Substitutions in a minibinder against EngB

The target was the probable GTP-binding protein EngB: MTTQKIVPTKSTDGSKLFRHQAKFVAGAMNINQILNFSLPEIAFVGKSNVGKSSLINTICNNKNLAKVSNTPGRTRQINFFNLADKLIIVDLPGYGFANVPISVKEQWGVLISYYLRNSYNLRLVNLLIDSRRGIKENDKKVADLLLANKREFQIIFTKSDKVTDHKNLHDEAQNFLATLNYSCNVMYVSNRSKEGARELKASLAKCIKPQK

The starting design was a 63-residue minibinder: MDVFDRMSPDFRAAAMEVYLRDLREVKENGGSEEDVQRVKDKHPSELEKIAKQLPLLLSIFGQ

Co-folded model of the target and the binder:
Amino acid sequence: MTTQKIVPTKSTDGSKLFRHQAKFVAGAMNINQILNFSLPEIAFVGKSNVGKSSLINTICNNKNLAKVSNTPGRTRQINFFNLADKLIIVDLPGYGFANVPISVKEQWGVLISYYLRNSYNLRLVNLLIDSRRGIKENDKKVADLLLANKREFQIIFTKSDKVTDHKNLHDEAQNFLATLNYSCNVMYVSNRSKEGARELKASLAKCIKPQK
Amino acid sequence: MDVFDRMSPDFRAAAMEVYLRDLREVKENGGSEEDVQRVKDKHPSELEKIAKQLPLLLSIFGQ
Repeated sequence: MTTQKIVPTKSTDGSKLFRHQAKFVAGAMNINQILNFSLPEIAFVGKSNVGKSSLINTICNNKNLAKVSNTPGRTRQINFFNLADKLIIVDLPGYGFANVPISVKEQWGVLISYYLRNSYNLRLVNLLIDSRRGIKENDKKVADLLLANKREFQIIFTKSDKVTDHKNLHDEAQNFLATLNYSCNVMYVSNRSKEGARELKASLAKCIKPQK
Repeated sequence: MDVFDRMSPDFRAAAMEVYLRDLREVKENGGSEEDVQRVKDKHPSELEKIAKQLPLLLSIFGQ
């Protein structure tokens, strides 16, 4: 017997897509700067310090993407990255900053709401939650906002290597989703341990396919 | 309109720019007067819908 051949799956294979290095395209601080792409889009949102930039760098195979997202003047904007001319990665500004003037909160709100309403090719939003914190009220309100704008989302527990038992997080997420009459993927990821990276990439790669 | 007055100067300018760009695009693509009117009607409606979400949006930070 020579080698055993495994028939490749017919679904999108995320491993090939995420070998490419994603490249920064543009930032949008105001609604007039939001770009319209013909490519599918997937977005990331989460509380500040949830590990969003680190996760995006890992997924996009580009250590410089965190530097772009954390550049002064870019922490409160939407950042657009192109992965292999097949997928747009959208880095939404984080929430939950302390001591933020109301005008900044209003600017954030208008920018995010406009994006969620008007981005025709947005396929999936990744709601990032720190595993040690769990789901908090501001995360629940973001989920309400996503559903109010008819956006599909999934829950990503970040820094999952910092907790020993996912059962409490899983139960918390399922109880929360039940209050919304909604179901979605719940994943546990860690840049340190590489937990969940392959599963996450596979879920994002499915968004390349036409929705019809 | 009330929604437009509540926006910061920067967002009002950005919203006006989007509106004028949408109008220009419709006219350049051979749009009818009805198509132009749809852009004129859509723009205030979008701002009003965003404004209705502002209490939720502001509360995300107030957690």

The site was largely helical. The binder's first helix lay against target Ile31 and Asn32, while its third ran from target Arg117, past Ser113 and Leu145, to a patch around Tyr95 and Trp108. No binding was measured: all structures and outcomes here are predictions. Each candidate was compared with its parent, the best design up to that point.

Carrying D10E+E17R+L57V, the binder was predicted to be weaker than the parent. In the first helix, Asp10 had grazed target Asn30 and Glu17 had hydrogen-bonded to target Asn32; in the third, Leu57 had rested on target Gly109 and Leu145. Reversing a charge or shortening the leucine could have been costly, but the candidate's placement was too uncertain to tell.

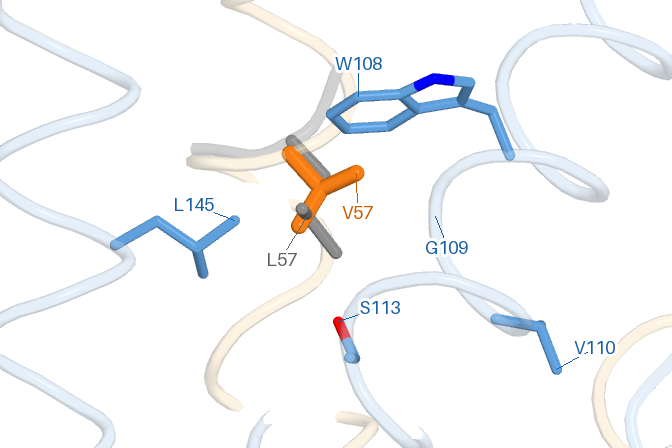
L57V near target Gly109, Ser113 and Leu145, with the old side chain gray, the new one orange and target residues blue. Dashes in these pictures mark polar contacts in a single prediction; the description keeps to bonds found in a majority of the models.

With A14I+E17R+F61L, the modelled complex was less stable. Binder Ala14 had sat against target Asn30 and Asn32, where a branched isoleucine might not fit, and Phe61, ending the third helix, had touched target Tyr95, Lys105 and Trp108. Again no reliable pose emerged. E17R was common to both candidates, but was never tested alone.

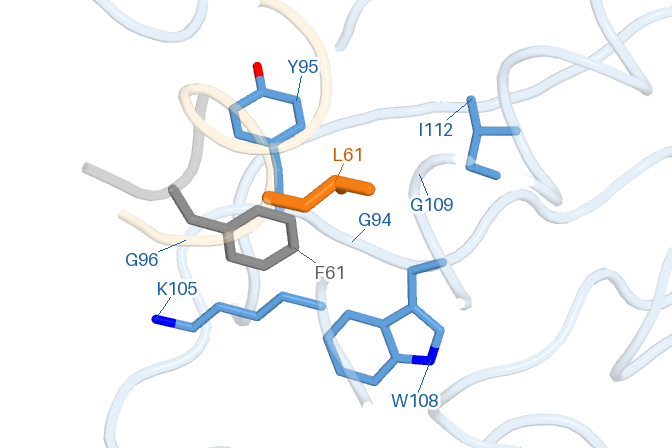
F61L near target Tyr95, Lys105 and Trp108.

The F11L+V18L+L57R variant was expected to be much less able to bind. In the first helix, Phe11 had contacted target Ile31 and Val110, and Val18 target Ile31 and Asn32. Arginine at binder position 57 brought a charge to a largely nonpolar spot, a plausible liability, though the model could not place this candidate with confidence.

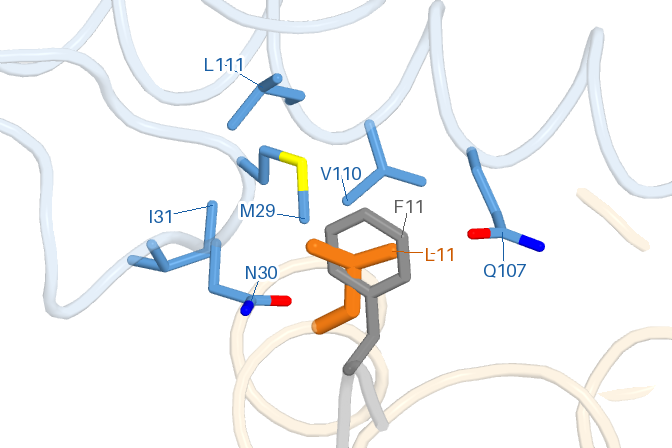
F11L near target Ile31 and Val110.

Carrying E46D+K49Q, the binder was predicted to be stronger, and it became the parent. Both positions in the third helix faced target Arg117. The shorter Asp46 kept the salt bridge Glu46 had made, while Gln49 lay against the arginine as Lys49 had, without its positive charge. Binder Lys42, Ser45 and Ser59 also gained hydrogen bonds to target Asn118, Arg117 and Lys141, respectively. Relief of charge repulsion was a likely contributor, although the substitutions came together.

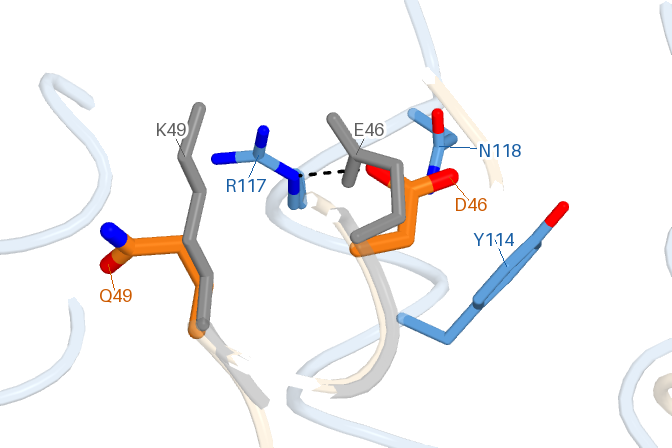
E46D+K49Q near target Tyr114, Arg117 and Asn118.

With F61G, the computed complex was about as stable as before, and the parent was retained. The binder's ring had lain against target Tyr95, Lys105 and Trp108, whereas glycine only brushed Gly96, Phe97 and Lys105. Binder Ile60 picked up target Asn138, perhaps in partial compensation. Despite its aromatic neighbours, this ring near the chain's end appeared dispensable.

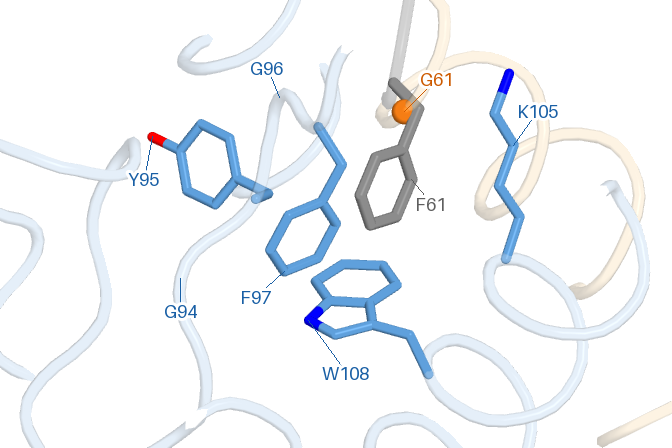
F61G near target Tyr95, Gly96, Phe97, Lys105 and Trp108.

The S45T variant was predicted to bind about as well as the parent, which stayed in place. Ser45, in the third helix, had hydrogen-bonded to target Arg117; threonine kept a hydroxyl but scarcely reached that residue. Either the bond mattered little, or new contacts, such as binder Ile50 against target Ser113, offset its loss.

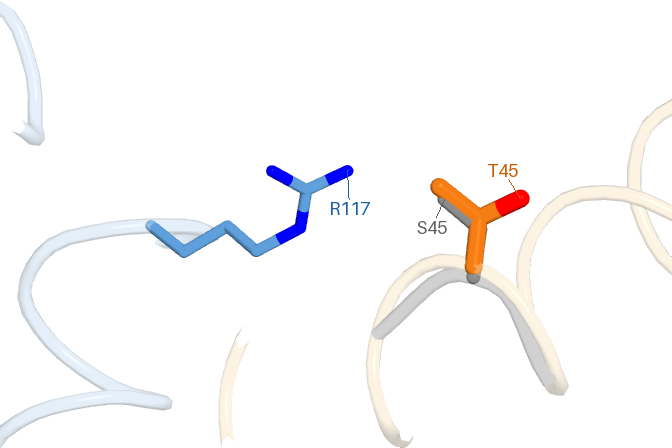
S45T near target Arg117.

Carrying R21V, the binder was modelled as far weaker. Arg21 had reached from the first helix to hydrogen-bond with the backbone of target Asn32. Valine, short and without a side-chain donor, made no lasting contact, and binder Ser59 also lost its backbone bond to target Lys141. The arginine probably helped tether the first helix in this pose.

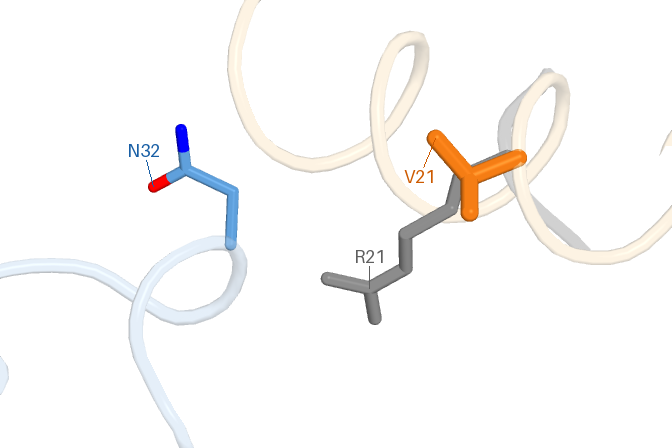
R21V near target Asn32.

With F11L+L54I+L57D, the predicted complex was much less stable. Besides reducing the bulk of binder Phe11, this candidate altered third-helix Leu54, which had touched target Glu106, and put a carboxylate where Leu57 had met target Gly109 and Leu145. Burying a charge is usually expensive, but without a trustworthy pose no substitution could be singled out.

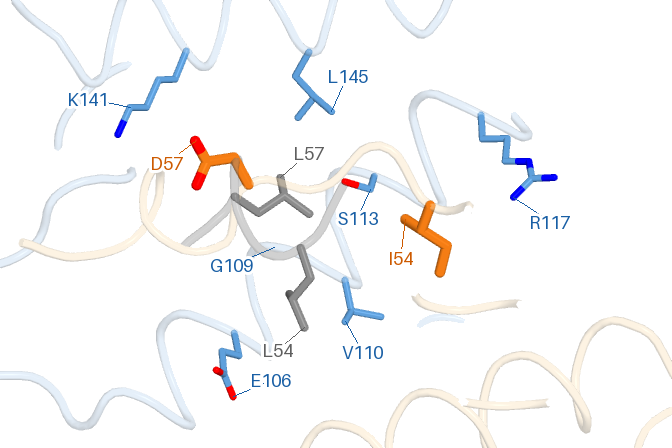
L54I+L57D near target Glu106, Gly109 and Leu145.

The I60F variant was expected to be far less able to bind. Near the end of the third helix, Ile60 had fitted among target Tyr95, Trp108, Lys141 and Val142. Phenylalanine lost Tyr95, although it reached Asn138 and formed a backbone hydrogen bond there. Binder Leu56 also came away from target Asp144 and Leu145, suggesting that the larger ring disturbed the fit of the neighbouring turn.

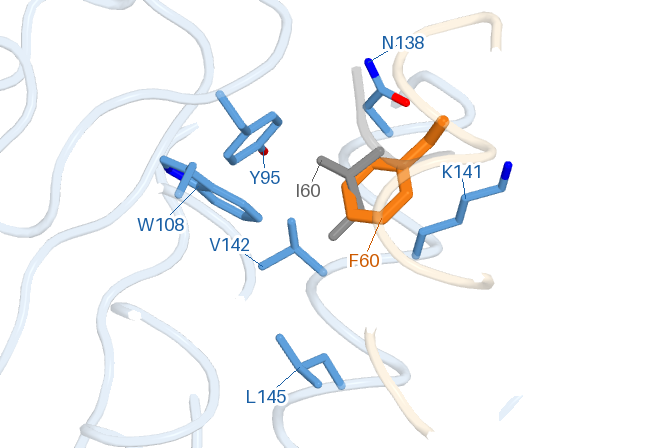
I60F near target Tyr95, Trp108, Asn138, Lys141 and Val142.

Carrying R6K+D46E, the binder was predicted to be weaker. Arg6, in the binder's opening loop, had formed a salt bridge with target Glu106 that lysine did not sustain. Glu46 still paired with target Arg117 and added a hydrogen bond to Asn118, but binder Lys42 and Ser45 lost their bonds to that pair. Either substitution may have been responsible, even though both conserved charge.

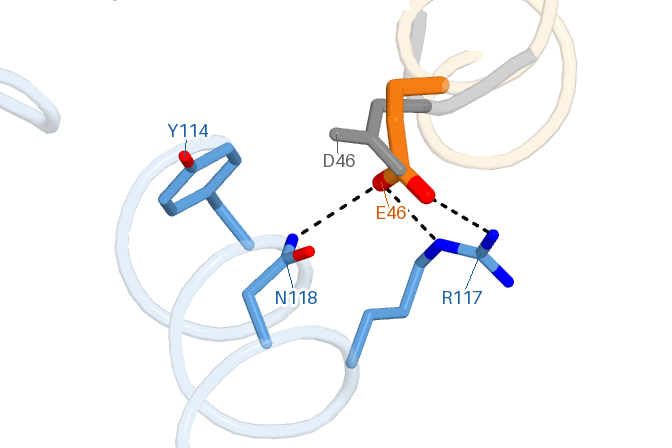
D46E near target Tyr114, Arg117 and Asn118.

With M7Y+Q53S+S59A, the modelled complex was less stable. Tyr7 in the binder's loop touched target Val110 as methionine had. In the third helix, however, Gln53 had hydrogen-bonded to target Ser113 and Asn149 and leaned on Leu145, and serine seemed too short to do any of this. Ala59 stayed against target Lys141 but lost Ser59's hydrogen bonds to it. Together, these polar losses offered a reasonable explanation.

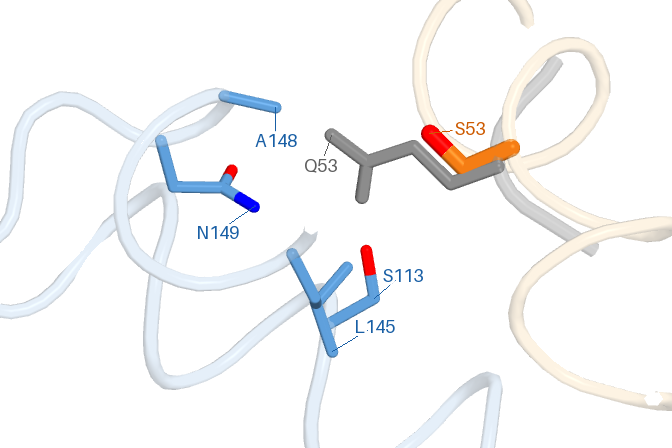
Q53S near target Ser113, Leu145 and Asn149.

The F11E variant was predicted to be better able to bind, and it became the parent. Binder Phe11 had covered target Ile31 and Val110, yet glutamate made no persistent contact. Instead, the pose shifted. Binder Phe4 met target Tyr114, and Pro9 and Asp10 took over target Asn32 from Ala14 and Glu17, with Asp10 supplying the hydrogen bond. The benefit apparently came from this rearrangement, possibly because a charged side chain disfavored the old seating of the first helix.

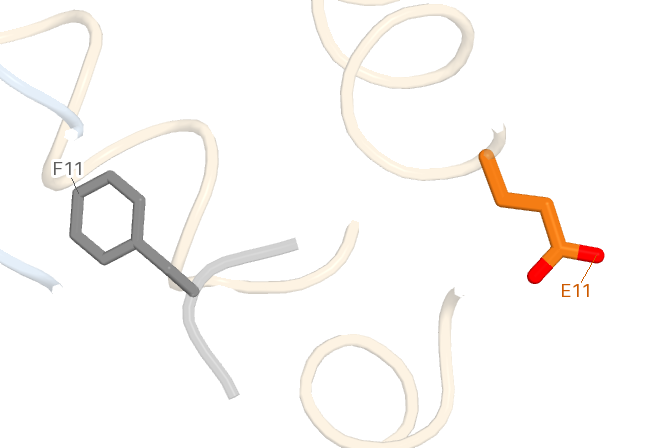
F11E, with the old binder laid onto the new pose and no target residue near enough to draw.

Carrying M7H, the binder was computed to be much weaker. In the shifted pose, neither methionine nor histidine at this loop position held on to the target, so local contacts did not explain the result. Farther along the binder, Asp46 lost its salt bridge with target Arg117, hinting at an indirect effect on shape or placement.

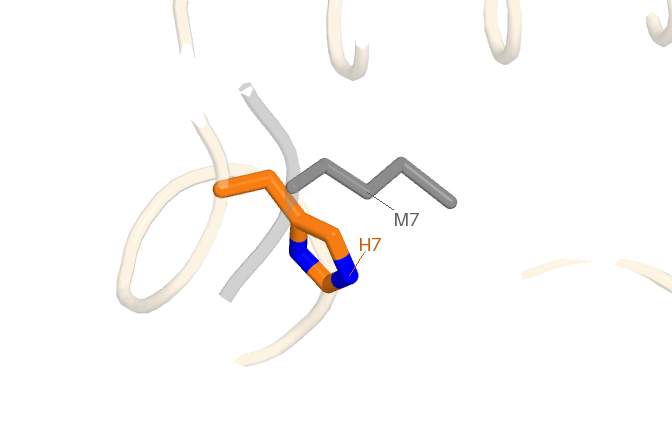
M7H, with no target residue near enough to draw.

With R24W+L56M+L58E, the predicted complex was far less stable. Arg24 in the first helix had formed a salt bridge with target Glu106, which tryptophan could not make. In the third helix, Leu56 had contacted target Lys141 and Leu145, and Leu58 target Ile102 and Lys105. Glutamate at 58 may have suited that spot poorly, with Glu106 nearby, but the pose was too doubtful to confirm this.

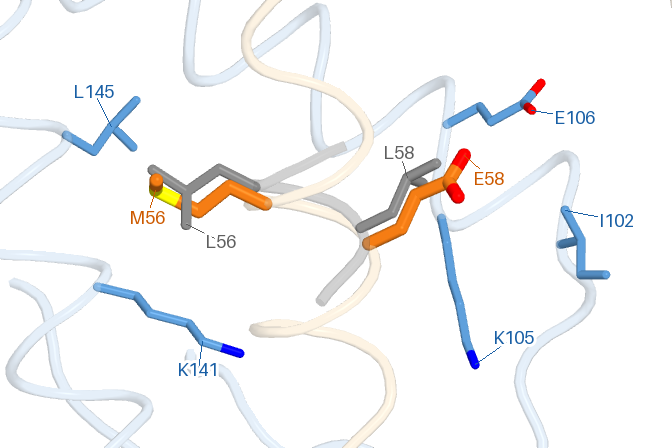
L56M+L58E near target Ile102, Lys105, Glu106, Lys141 and Leu145.

The P9V+L56T+L57W variant was expected to be better able to bind, and it became the parent. Binder Val9 kept proline's contact with target Asn32, and Thr56 kept leucine's with Lys141 and Leu145. Like Leu57, Trp57 lay against target Gly109, Ile112 and Leu145, but it also reached Val142 and turned a simple contact with Ser113 into a hydrogen bond. Glycine's lack of a side chain plausibly left room for the indole, making L57W the likeliest contributor, though it was not isolated. The gain came despite the loss of binder Arg24's salt bridge.

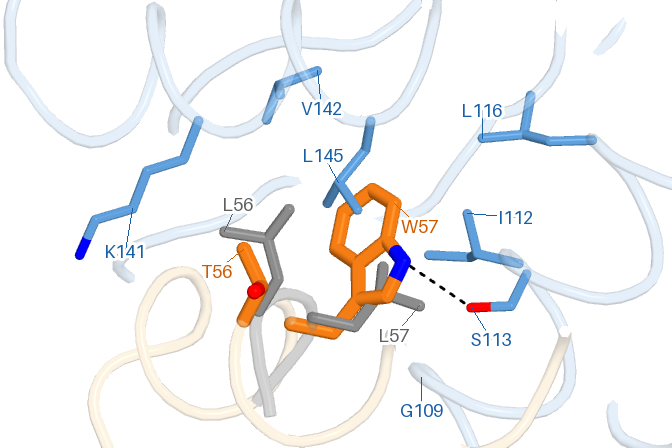
L56T+L57W near target Gly109, Ile112, Ser113, Lys141, Val142 and Leu145.

Carrying L58S, the binder was predicted to be weaker. Binder Leu58 had spanned target Ile102, Lys105 and Glu106, whereas the small, polar serine touched only Lys105. Binder Arg24 regained its salt bridge with Glu106, but that apparently could not replace the lost nonpolar contact.

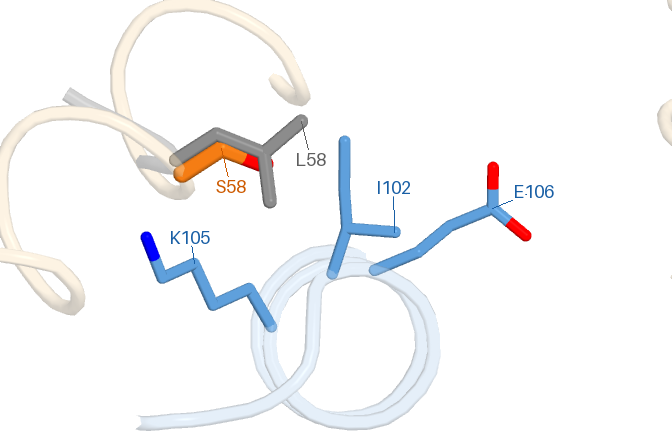
L58S near target Ile102, Lys105 and Glu106.

The best design overall combined P9V+F11E+E46D+K49Q+L56T+L57W. It was predicted to bind far better than the starting design, with a confidently modelled interface.

Its sequence was: MDVFDRMSVDERAAAMEVYLRDLREVKENGGSEEDVQRVKDKHPSDLEQIAKQLPTWLSIFGQ

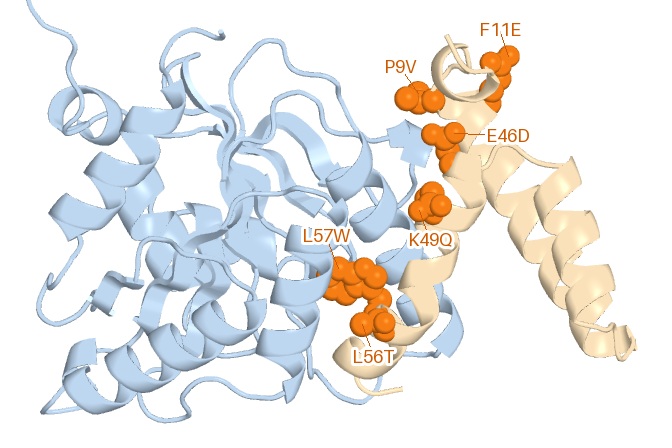
The final complex, with the target pale blue, the binder pale orange and side chains that differ from the start as orange spheres.

Against this target, the predictions favored a third helix with well-fitted nonpolar side chains: tryptophan at binder position 57 over target Gly109, Ile112, Val142 and Leu145, leucine at 58 against Ile102 and Lys105, and isoleucine at 60 beside Tyr95 and Val142. Around these, they favored a long hydrogen-bonding side chain, Gln53, for target Ser113 and Asn149, a hydroxyl at 59 for Lys141, and acidic Asp46 with neutral Gln49 facing Arg117. Positions 45 and 61 were more forgiving. The first helix was best modelled in the pose that came with Glu11, with Asp10 bonded to target Asn32 and Phe4 and Arg12 against target Tyr114.

The predictions argued most clearly against phenylalanine at binder position 60, serine at 58, histidine at 7 and, in the original pose, valine in place of Arg21. They also disfavored charge at 57 or 58, a short side chain at 53 and lysine at 49 beside the target's arginine, although that evidence came only from combined substitutions.